# Fitting a nanobody to a bacterial Aha1 family protein

The starting design is a nanobody that sits mainly against the strands of its target, a bacterial protein of the Activator of Hsp90 ATPase 1 family. All structures here are predicted, and every effect on binding is judged from a computer model of the interface, with nothing measured.

Target sequence: MNLDQFKPKTVYVTYIAATPEKVWHALTTGDVTKQFFFGRRVEIELQPGGTFRFWQPDGTLDVEGKVIVCDSPRKLAVTWRVMCHEEMRKLPECLVTYQIDDLGKVVRLTMTEAHQIELPEKMLEGGRRGWPVILNNLKTLLETGSPLPPFDFMSEAKPALDEMKEAARKLTSDV

Starting nanobody: QVQLQESGGGLVQAGGSLRLSCAASGNISSNDIMGWYRQAPGKEREFVAAILGETLTIYADSVKGRFTISRDNAKNTVYLQMNSLKPEDTAVYYCASISSKYWGQGTQVTVSS

In silico complex, binder last:
Amino acid sequence: MNLDQFKPKTVYVTYIAATPEKVWHALTTGDVTKQFFFGRRVEIELQPGGTFRFWQPDGTLDVEGKVIVCDSPRKLAVTWRVMCHEEMRKLPECLVTYQIDDLGKVVRLTMTEAHQIELPEKMLEGGRRGWPVILNNLKTLLETGSPLPPFDFMSEAKPALDEMKEAARKLTSDV
Amino acid sequence: QVQLQESGGGLVQAGGSLRLSCAASGNISSNDIMGWYRQAPGKEREFVAAILGETLTIYADSVKGRFTISRDNAKNTVYLQMNSLKPEDTAVYYCASISSKYWGQGTQVTVSS
Repeated sequence: MNLDQFKPKTVYVTYIAATPEKVWHALTTGDVTKQFFFGRRVEIELQPGGTFRFWQPDGTLDVEGKVIVCDSPRKLAVTWRVMCHEEMRKLPECLVTYQIDDLGKVVRLTMTEAHQIELPEKMLEGGRRGWPVILNNLKTLLETGSPLPPFDFMSEAKPALDEMKEAARKLTSDV
Repeated sequence: QVQLQESGGGLVQAGGSLRLSCAASGNISSNDIMGWYRQAPGKEREFVAAILGETLTIYADSVKGRFTISRDNAKNTVYLQMNSLKPEDTAVYYCASISSKYWGQGTQVTVSS
């Protein structure tokens, strides 16, 4: 049995009334990502081995990785290491894949987050709360010209995020 | 400085198998992200497979279930096992250290019908 089939993987699927090229542009352009991705700007060198970064609104580094697949406008895969938390920085990078399927007037966007190690369920929970907001912001932005109206995501998500950070600390301190 | 040397290419009939090897000279960390890319005549270079660390692999949809990437860190070598080869797999196959942006010279794989 192939163990890769059983590694933690989270998959999100959304349907967007947009062209594949507009979805690709939104995912790869910092001035667009800051509108749908919690204020973070992407900085990306669109070639294999290219540098991939997300910058927080205050200019500090949020995420760092490398481009593995860059098949415009159909597929983008990057490695992903959270840099803004000491405990998360110690973990092996994960792989984030965007698959953009052209269905005509609609795109099916599939985002996959795959991990190199088994993770406690509490560590996965932060992404399960954050990614749907990001993807719905993207969909709303592309379909209407504006992201979702502001709401207090942090009050709703903070308990899961705190548990994720504590789980990461326990995982890295046991080694 | 790192050099990557591919080997194992050649001519094979459709349905056959080949195993490509990529030997690295110089310092390649076991944490380097290693991959295989290919370029057919008149086409752009495309992704085939990559391995992150020892265990996390990703494959192009066109090769899933047929190709397997692996690495032997003691030998500083990455492999691509290619099974059930099709004429569409004909290309020059390049090994890459994605983390360090080093590329091999390529090895020709030709699959006849």

Residues are numbered sequentially along each chain, without an antibody numbering scheme.

The nanobody's Ile33 (CDR1), Phe47 (framework) and Ile98 (CDR3) gather around the target's Ile68. Framework Tyr37 hydrogen-bonds to that residue's backbone and, with Trp103, rests against the target's Pro48. In CDR2, Leu52, Leu56 and Ile58 cover the target's Thr79, Leu95, Ala114 and Gln116. Salt bridges join the nanobody's Asp61 and Lys101 to the target's Lys75 and Glu45, respectively.

Each mutant is made from, and compared with, the best design so far, called the baseline.

## S99T and K101R

In CDR3, Ser99 grazes the target's Lys66, while Lys101 pairs with its Glu45. What happens with threonine and arginine in their places?

The modelled interface improves, and both mutations enter the baseline. Thr99 still only brushes Lys66, whereas Arg101 keeps the salt bridge and also lies against the target's Gly49. That makes arginine the likelier contributor, though this mutant cannot separate the two.

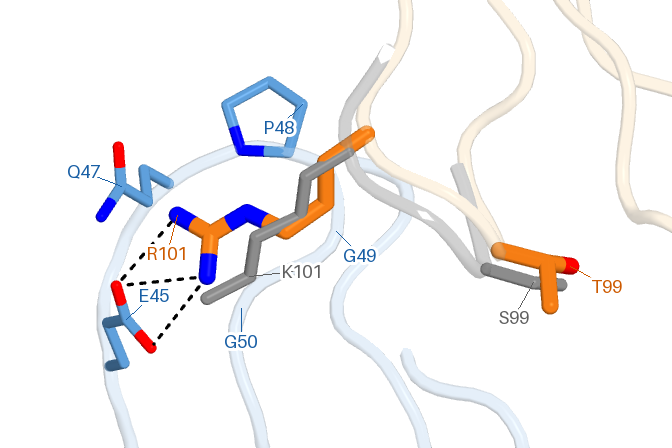
S99T and K101R near the target's Glu45, Pro48 and Gly49, with old side chains in gray, new ones in orange and target residues in blue. Dashes in these pictures mark polar contacts in a single prediction; the discussion ignores those that don't recur across predictions.

## R101K

Arg101 now meets the target's Glu45 and Gly49. With Thr99 kept, does lysine serve as well?

The modelled interface deteriorates, so arginine stays. Lys101 makes both contacts, and the nanobody's Leu52 picks up the target's Gln116, but the lysine's charge sits near the target's Lys66. Repulsion may contribute, and arginine's broader, flatter tip may suit this site better.

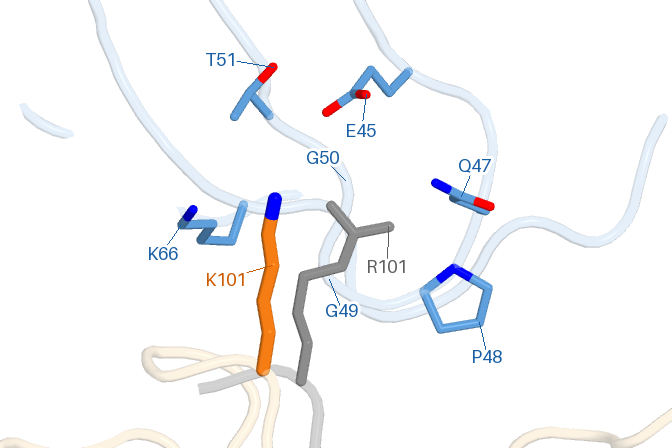
R101K beside the target's Glu45, Gly49 and Lys66.

## L52I

Leu52 in CDR2 leans on the target's Thr79 and Leu95 in the current baseline. Can its isomer, isoleucine, make a difference?

It can: the modelled interface improves, and L52I is carried forward. Ile52 touches the same two residues, so the contacts do not explain the gain. Branching nearer the backbone may simply fit this surface better.

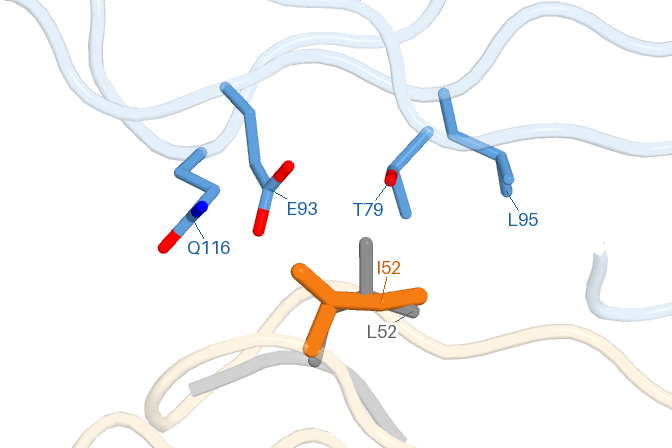
L52I with the target's Thr79, Glu93, Leu95 and Gln116.

## L56Y and R101F

Leu56 in CDR2 nestles against the target's Leu95, Ala114, His115 and Gln116, and Arg101 in CDR3 meets its Glu45 and Gly49. How do aromatic rings fare at both positions?

The modelled interface deteriorates sharply, and the baseline stands. The mutant has no reliable predicted placement, so new contacts cannot be read. Phenylalanine cannot form a salt bridge and tyrosine may be too bulky, but either or both could be responsible.

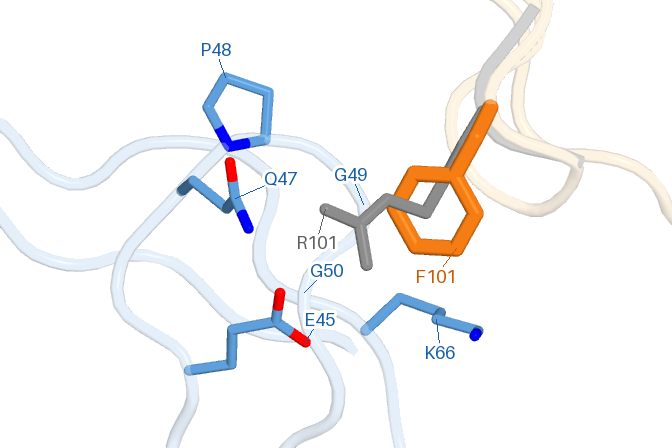
R101F, with the mutant laid onto the baseline's pose, near the target's Glu45, Gly49 and Lys66.

## T99E

Thr99 in CDR3 makes only glancing contact with the target's Lys66. What does a negatively charged glutamate do here?

The modelled interface deteriorates, and threonine remains. Glu99 ends up near the target's Glu93, with no salt bridge to Lys66, so repulsion is a plausible cause. A new charge has to suit all its neighbours.

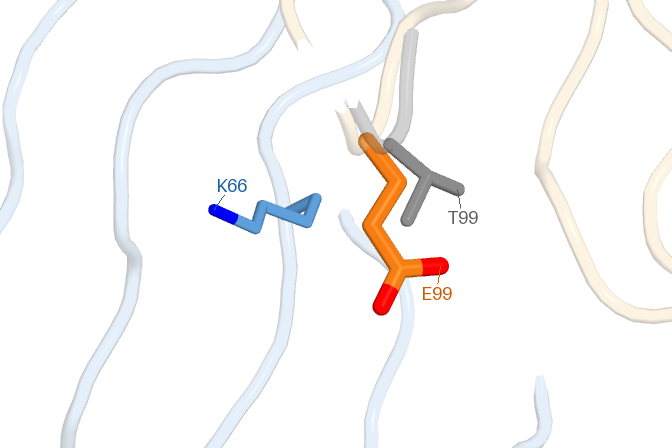
T99E beside the target's Lys66.

## R101K with Ile52 present

Arg101 still engages the target's Glu45 and Gly49. How does lysine compare now that the baseline carries Ile52?

Again the modelled interface deteriorates, and arginine is kept. This time Lys101 touches Gly49 but loses the salt bridge. The details differ between the two lysine mutants, yet both suggest that positive charge alone falls short of what arginine offers.

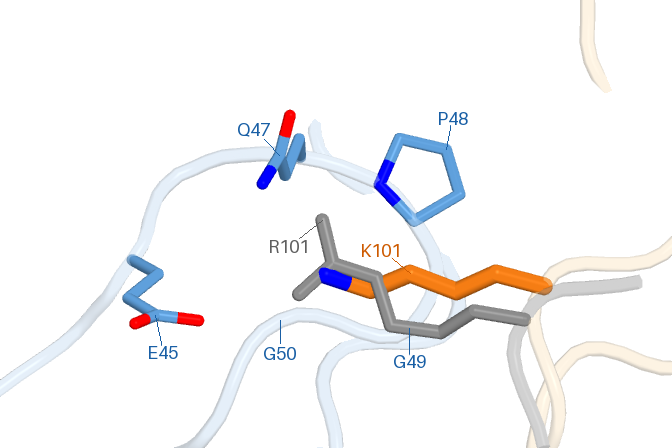
R101K near the target's Glu45, Pro48 and Gly49.

## A50K

Ala50 in CDR2 just reaches the target's Ile68. What follows when a long, charged lysine replaces it?

A large deterioration of the modelled interface follows, and alanine stays. The prediction no longer settles on a trustworthy pose. Lysine probably brings too much bulk, and an unpaired charge, to a hydrophobic spot. Light contact need not mean spare room.

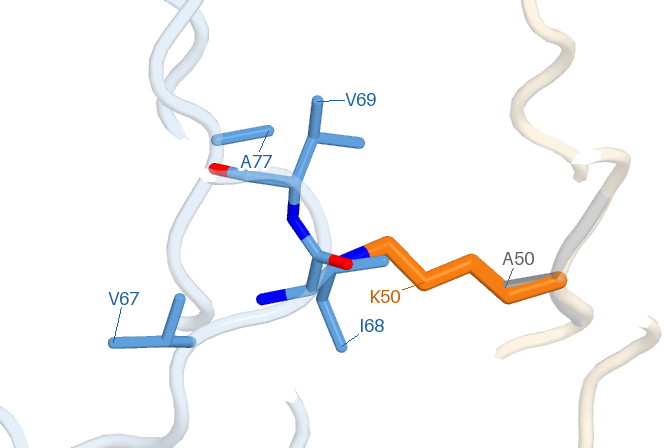
A50K, with the mutant laid onto the baseline's pose, by the target's Val67, Ile68, Val69 and Ala77.

## L56Y and I98Y

Leu56 lies against the target's Leu95 and Ala114 through Gln116, while Ile98 in CDR3 touches its Ile68. What if both become tyrosine?

The modelled interface deteriorates badly, leaving the baseline unchanged and no dependable pose to inspect. Both mutants containing L56Y have now fared this way, which casts suspicion on it, but each carries a second mutation that could also do the damage.

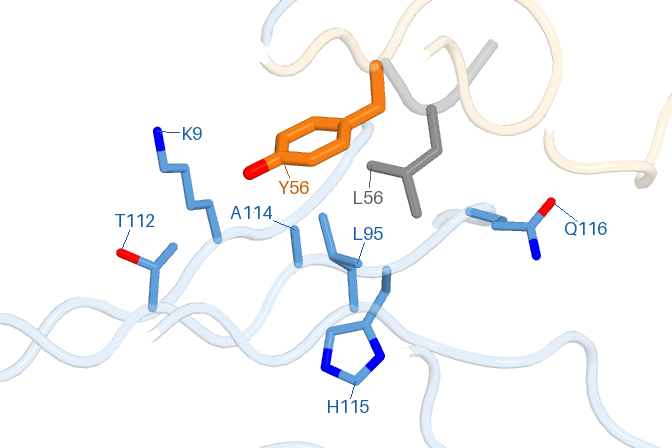
L56Y near the target's Leu95, Ala114, His115 and Gln116.

## I98L

The nanobody's Ile98 has the target's Ile68 as its partner. How does leucine, the same size but branched further out, behave?

The modelled interface improves, and I98L joins the baseline. Leu98 keeps Ile68 and reaches the target's Pro48 and Gly49, while the nanobody's Ile52 also gains contact with Ile68. Leucine's shape seems to fill the space between these target residues more fully. The opposite swap helped at position 52, so the preferred isomer depends on the site.

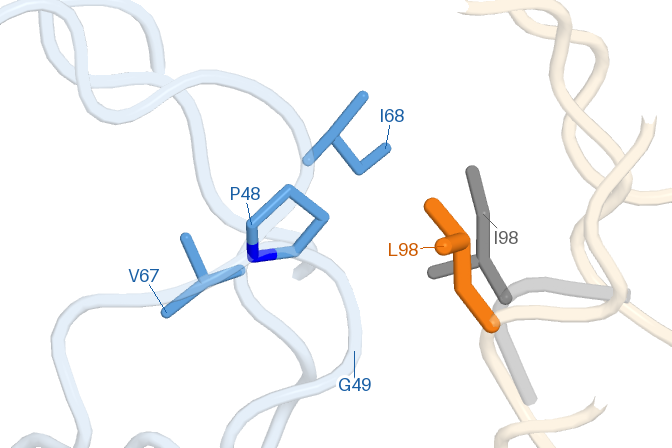
I98L among the target's Pro48, Gly49, Val67 and Ile68.

## I52F

Ile52 in CDR2 now spans the target's Ile68, Thr79 and Leu95. What is the effect of a larger hydrophobic residue, phenylalanine?

The modelled interface deteriorates steeply, so isoleucine is retained. Phe52 keeps Thr79 and Leu95 but loses Ile68. The rigid ring probably cannot settle where a compact, branched chain does.

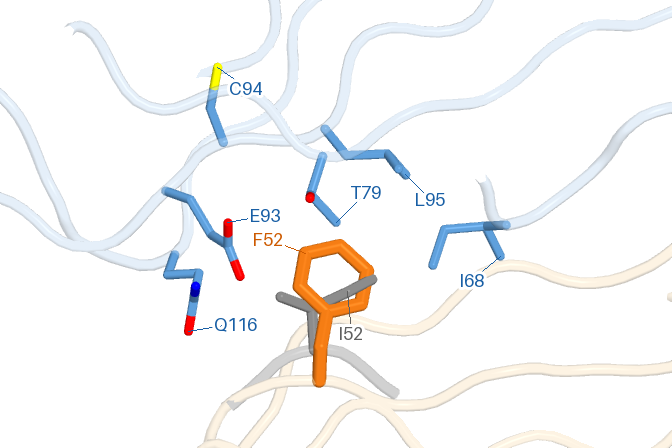
I52F with the target's Ile68, Thr79 and Leu95.

## A50S and L98V

The nanobody's Ala50 skims the target's Ile68, and its Leu98 sits against Pro48, Gly49 and Ile68. How do serine at 50 and valine at 98 compare?

Together they make the modelled interface deteriorate greatly, and neither is kept. Ser50 still skims Ile68, while Val98 only brushes the target's Pro48, Gly49, Lys66 and Val67. Valine may be too short, but serine's hydroxyl beside a hydrophobic residue could also be costly.

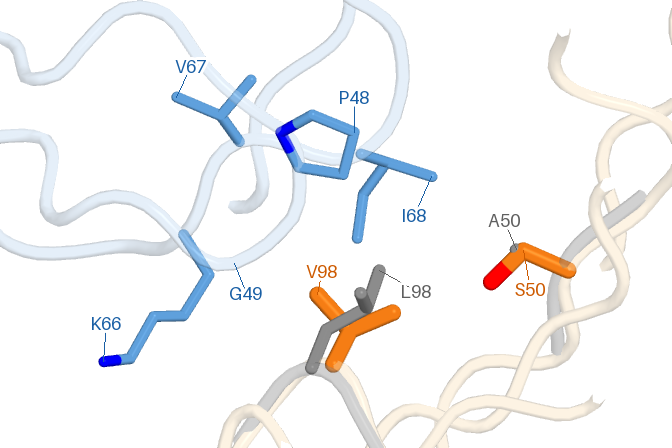
A50S and L98V near the target's Pro48, Gly49, Lys66, Val67 and Ile68.

## L56M and T57Y

In CDR2, Leu56 contacts the target's Leu95, Ala114, His115 and Gln116, while Thr57 has no lasting partner on the target. What do methionine at 56 and tyrosine at 57 bring?

With this pair the modelled interface deteriorates, and the baseline holds. Met56 trades the target's His115 for Cys94, and Tyr57 finds no consistent contact either. Methionine may fit less snugly, or tyrosine may disturb the loop; their effects cannot be separated.

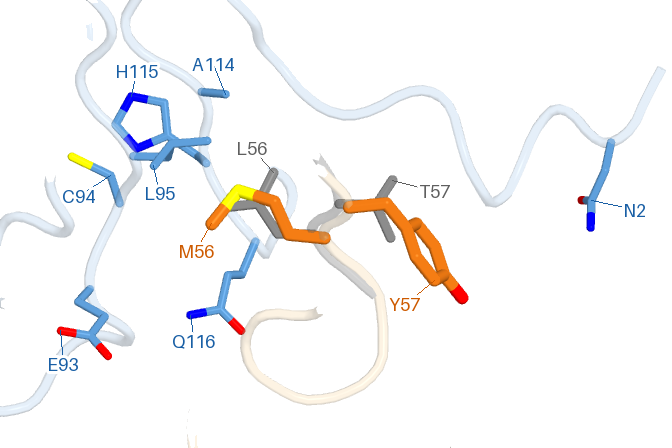
L56M and T57Y near the target's Cys94, Leu95, Ala114, His115 and Gln116.

## L56F

The nanobody's Leu56 rests on the target's Leu95 and Ala114 through Gln116. What does phenylalanine do there as the only mutation?

The modelled interface deteriorates, so leucine remains. Phe56 keeps the same partners, but the nanobody's Ile33 and Ile52 both lose the target's Thr79, and Ile52 also loses Ile68. The ring may prop the nanobody away, loosening contacts elsewhere.

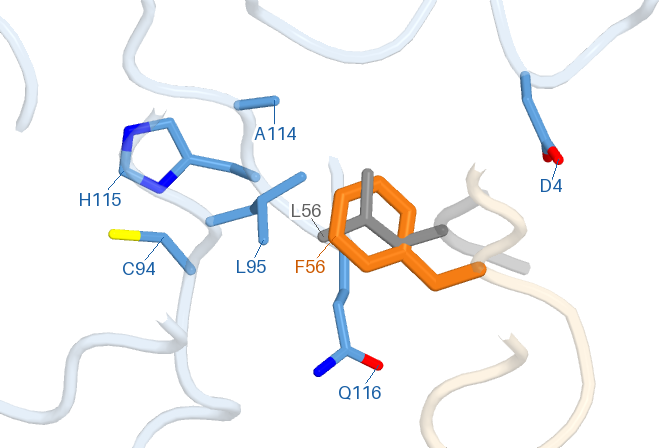
L56F against the target's Leu95, Ala114, His115 and Gln116.

## I58L

Ile58 in CDR2 touches the target's Leu95. Does the choice of isomer matter here?

The modelled interface is essentially unchanged, and the baseline keeps isoleucine. Leu58 makes the same contact, suggesting that this position is less particular about branching than 52 or 98.

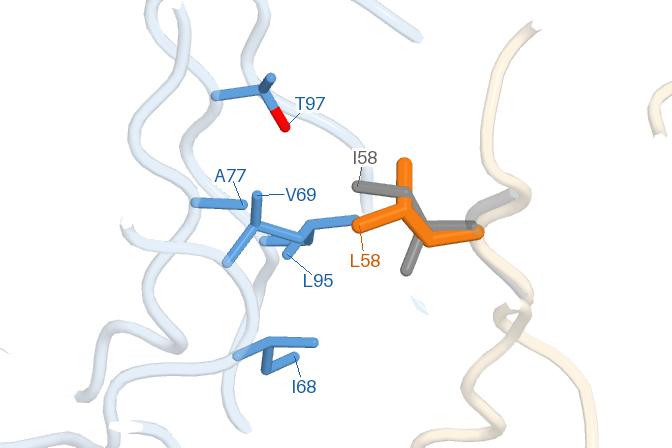
I58L near the target's Ile68, Val69, Leu95 and Thr97.

## I33Y

Ile33 in CDR1 lies across the target's Lys66, Ile68 and Thr79. What comes of tyrosine, with its ring and hydroxyl?

The modelled interface deteriorates severely, and isoleucine stays. Tyr33 keeps those partners and adds a hydrogen bond to the target's Glu93, but the nanobody's Phe47 loses Ile68. The added bulk may upset the hydrophobic cluster by more than a hydrogen bond can repay.

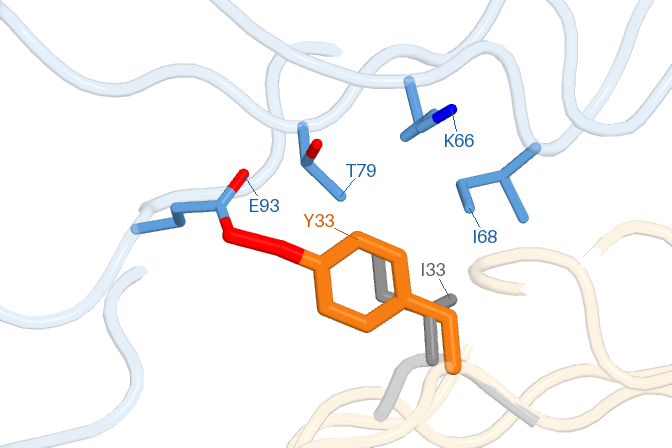
I33Y with the target's Lys66, Ile68, Thr79 and Glu93.

## The resulting design

The best design carries L52I, I98L, S99T and K101R. Its modelled interface is confidently predicted and greatly improved over the start.

Final nanobody: QVQLQESGGGLVQAGGSLRLSCAASGNISSNDIMGWYRQAPGKEREFVAAIIGETLTIYADSVKGRFTISRDNAKNTVYLQMNSLKPEDTAVYYCASLTSRYWGQGTQVTVSS

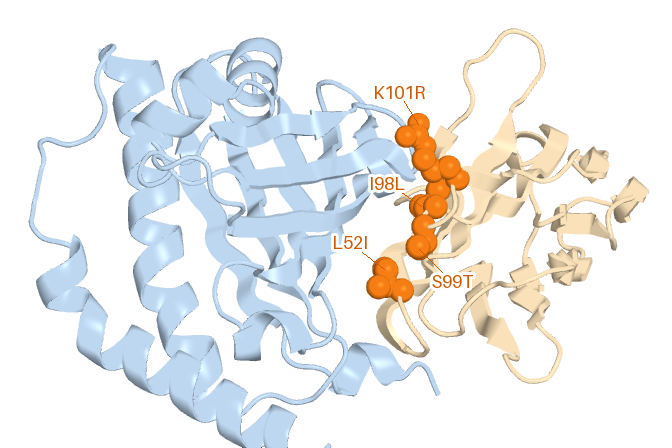
The whole final complex, with the target in pale blue, the nanobody in pale orange and side chains that differ from the start as orange spheres.

## What this target wants

The predictions favor compact, branched hydrophobic side chains around the target's Ile68, Thr79 and Leu95. On the nanobody, that means isoleucine at 33 and 52, leucine at 56 and either isomer at 58. Leucine is preferred at 98, where it links the target's Ile68 to Pro48 and Gly49. Position 50 appears best left as alanine, and arginine outperforms lysine at 101, opposite the target's Glu45.

The nanobody's Tyr37, Phe47 and Trp103 also carry the modelled interface, along with its Asp61 salt bridge to the target's Lys75 and a hydrogen bond from its Thr55 to the backbone of the target's Gln116. None of these positions was varied, so their preferences are untested.

The predictions argue against aromatic rings at nanobody positions 33, 52 and 56, lysine at 50 and glutamate at 99. Around the target's Ile68, they favor refining a side chain's shape over adding bulk.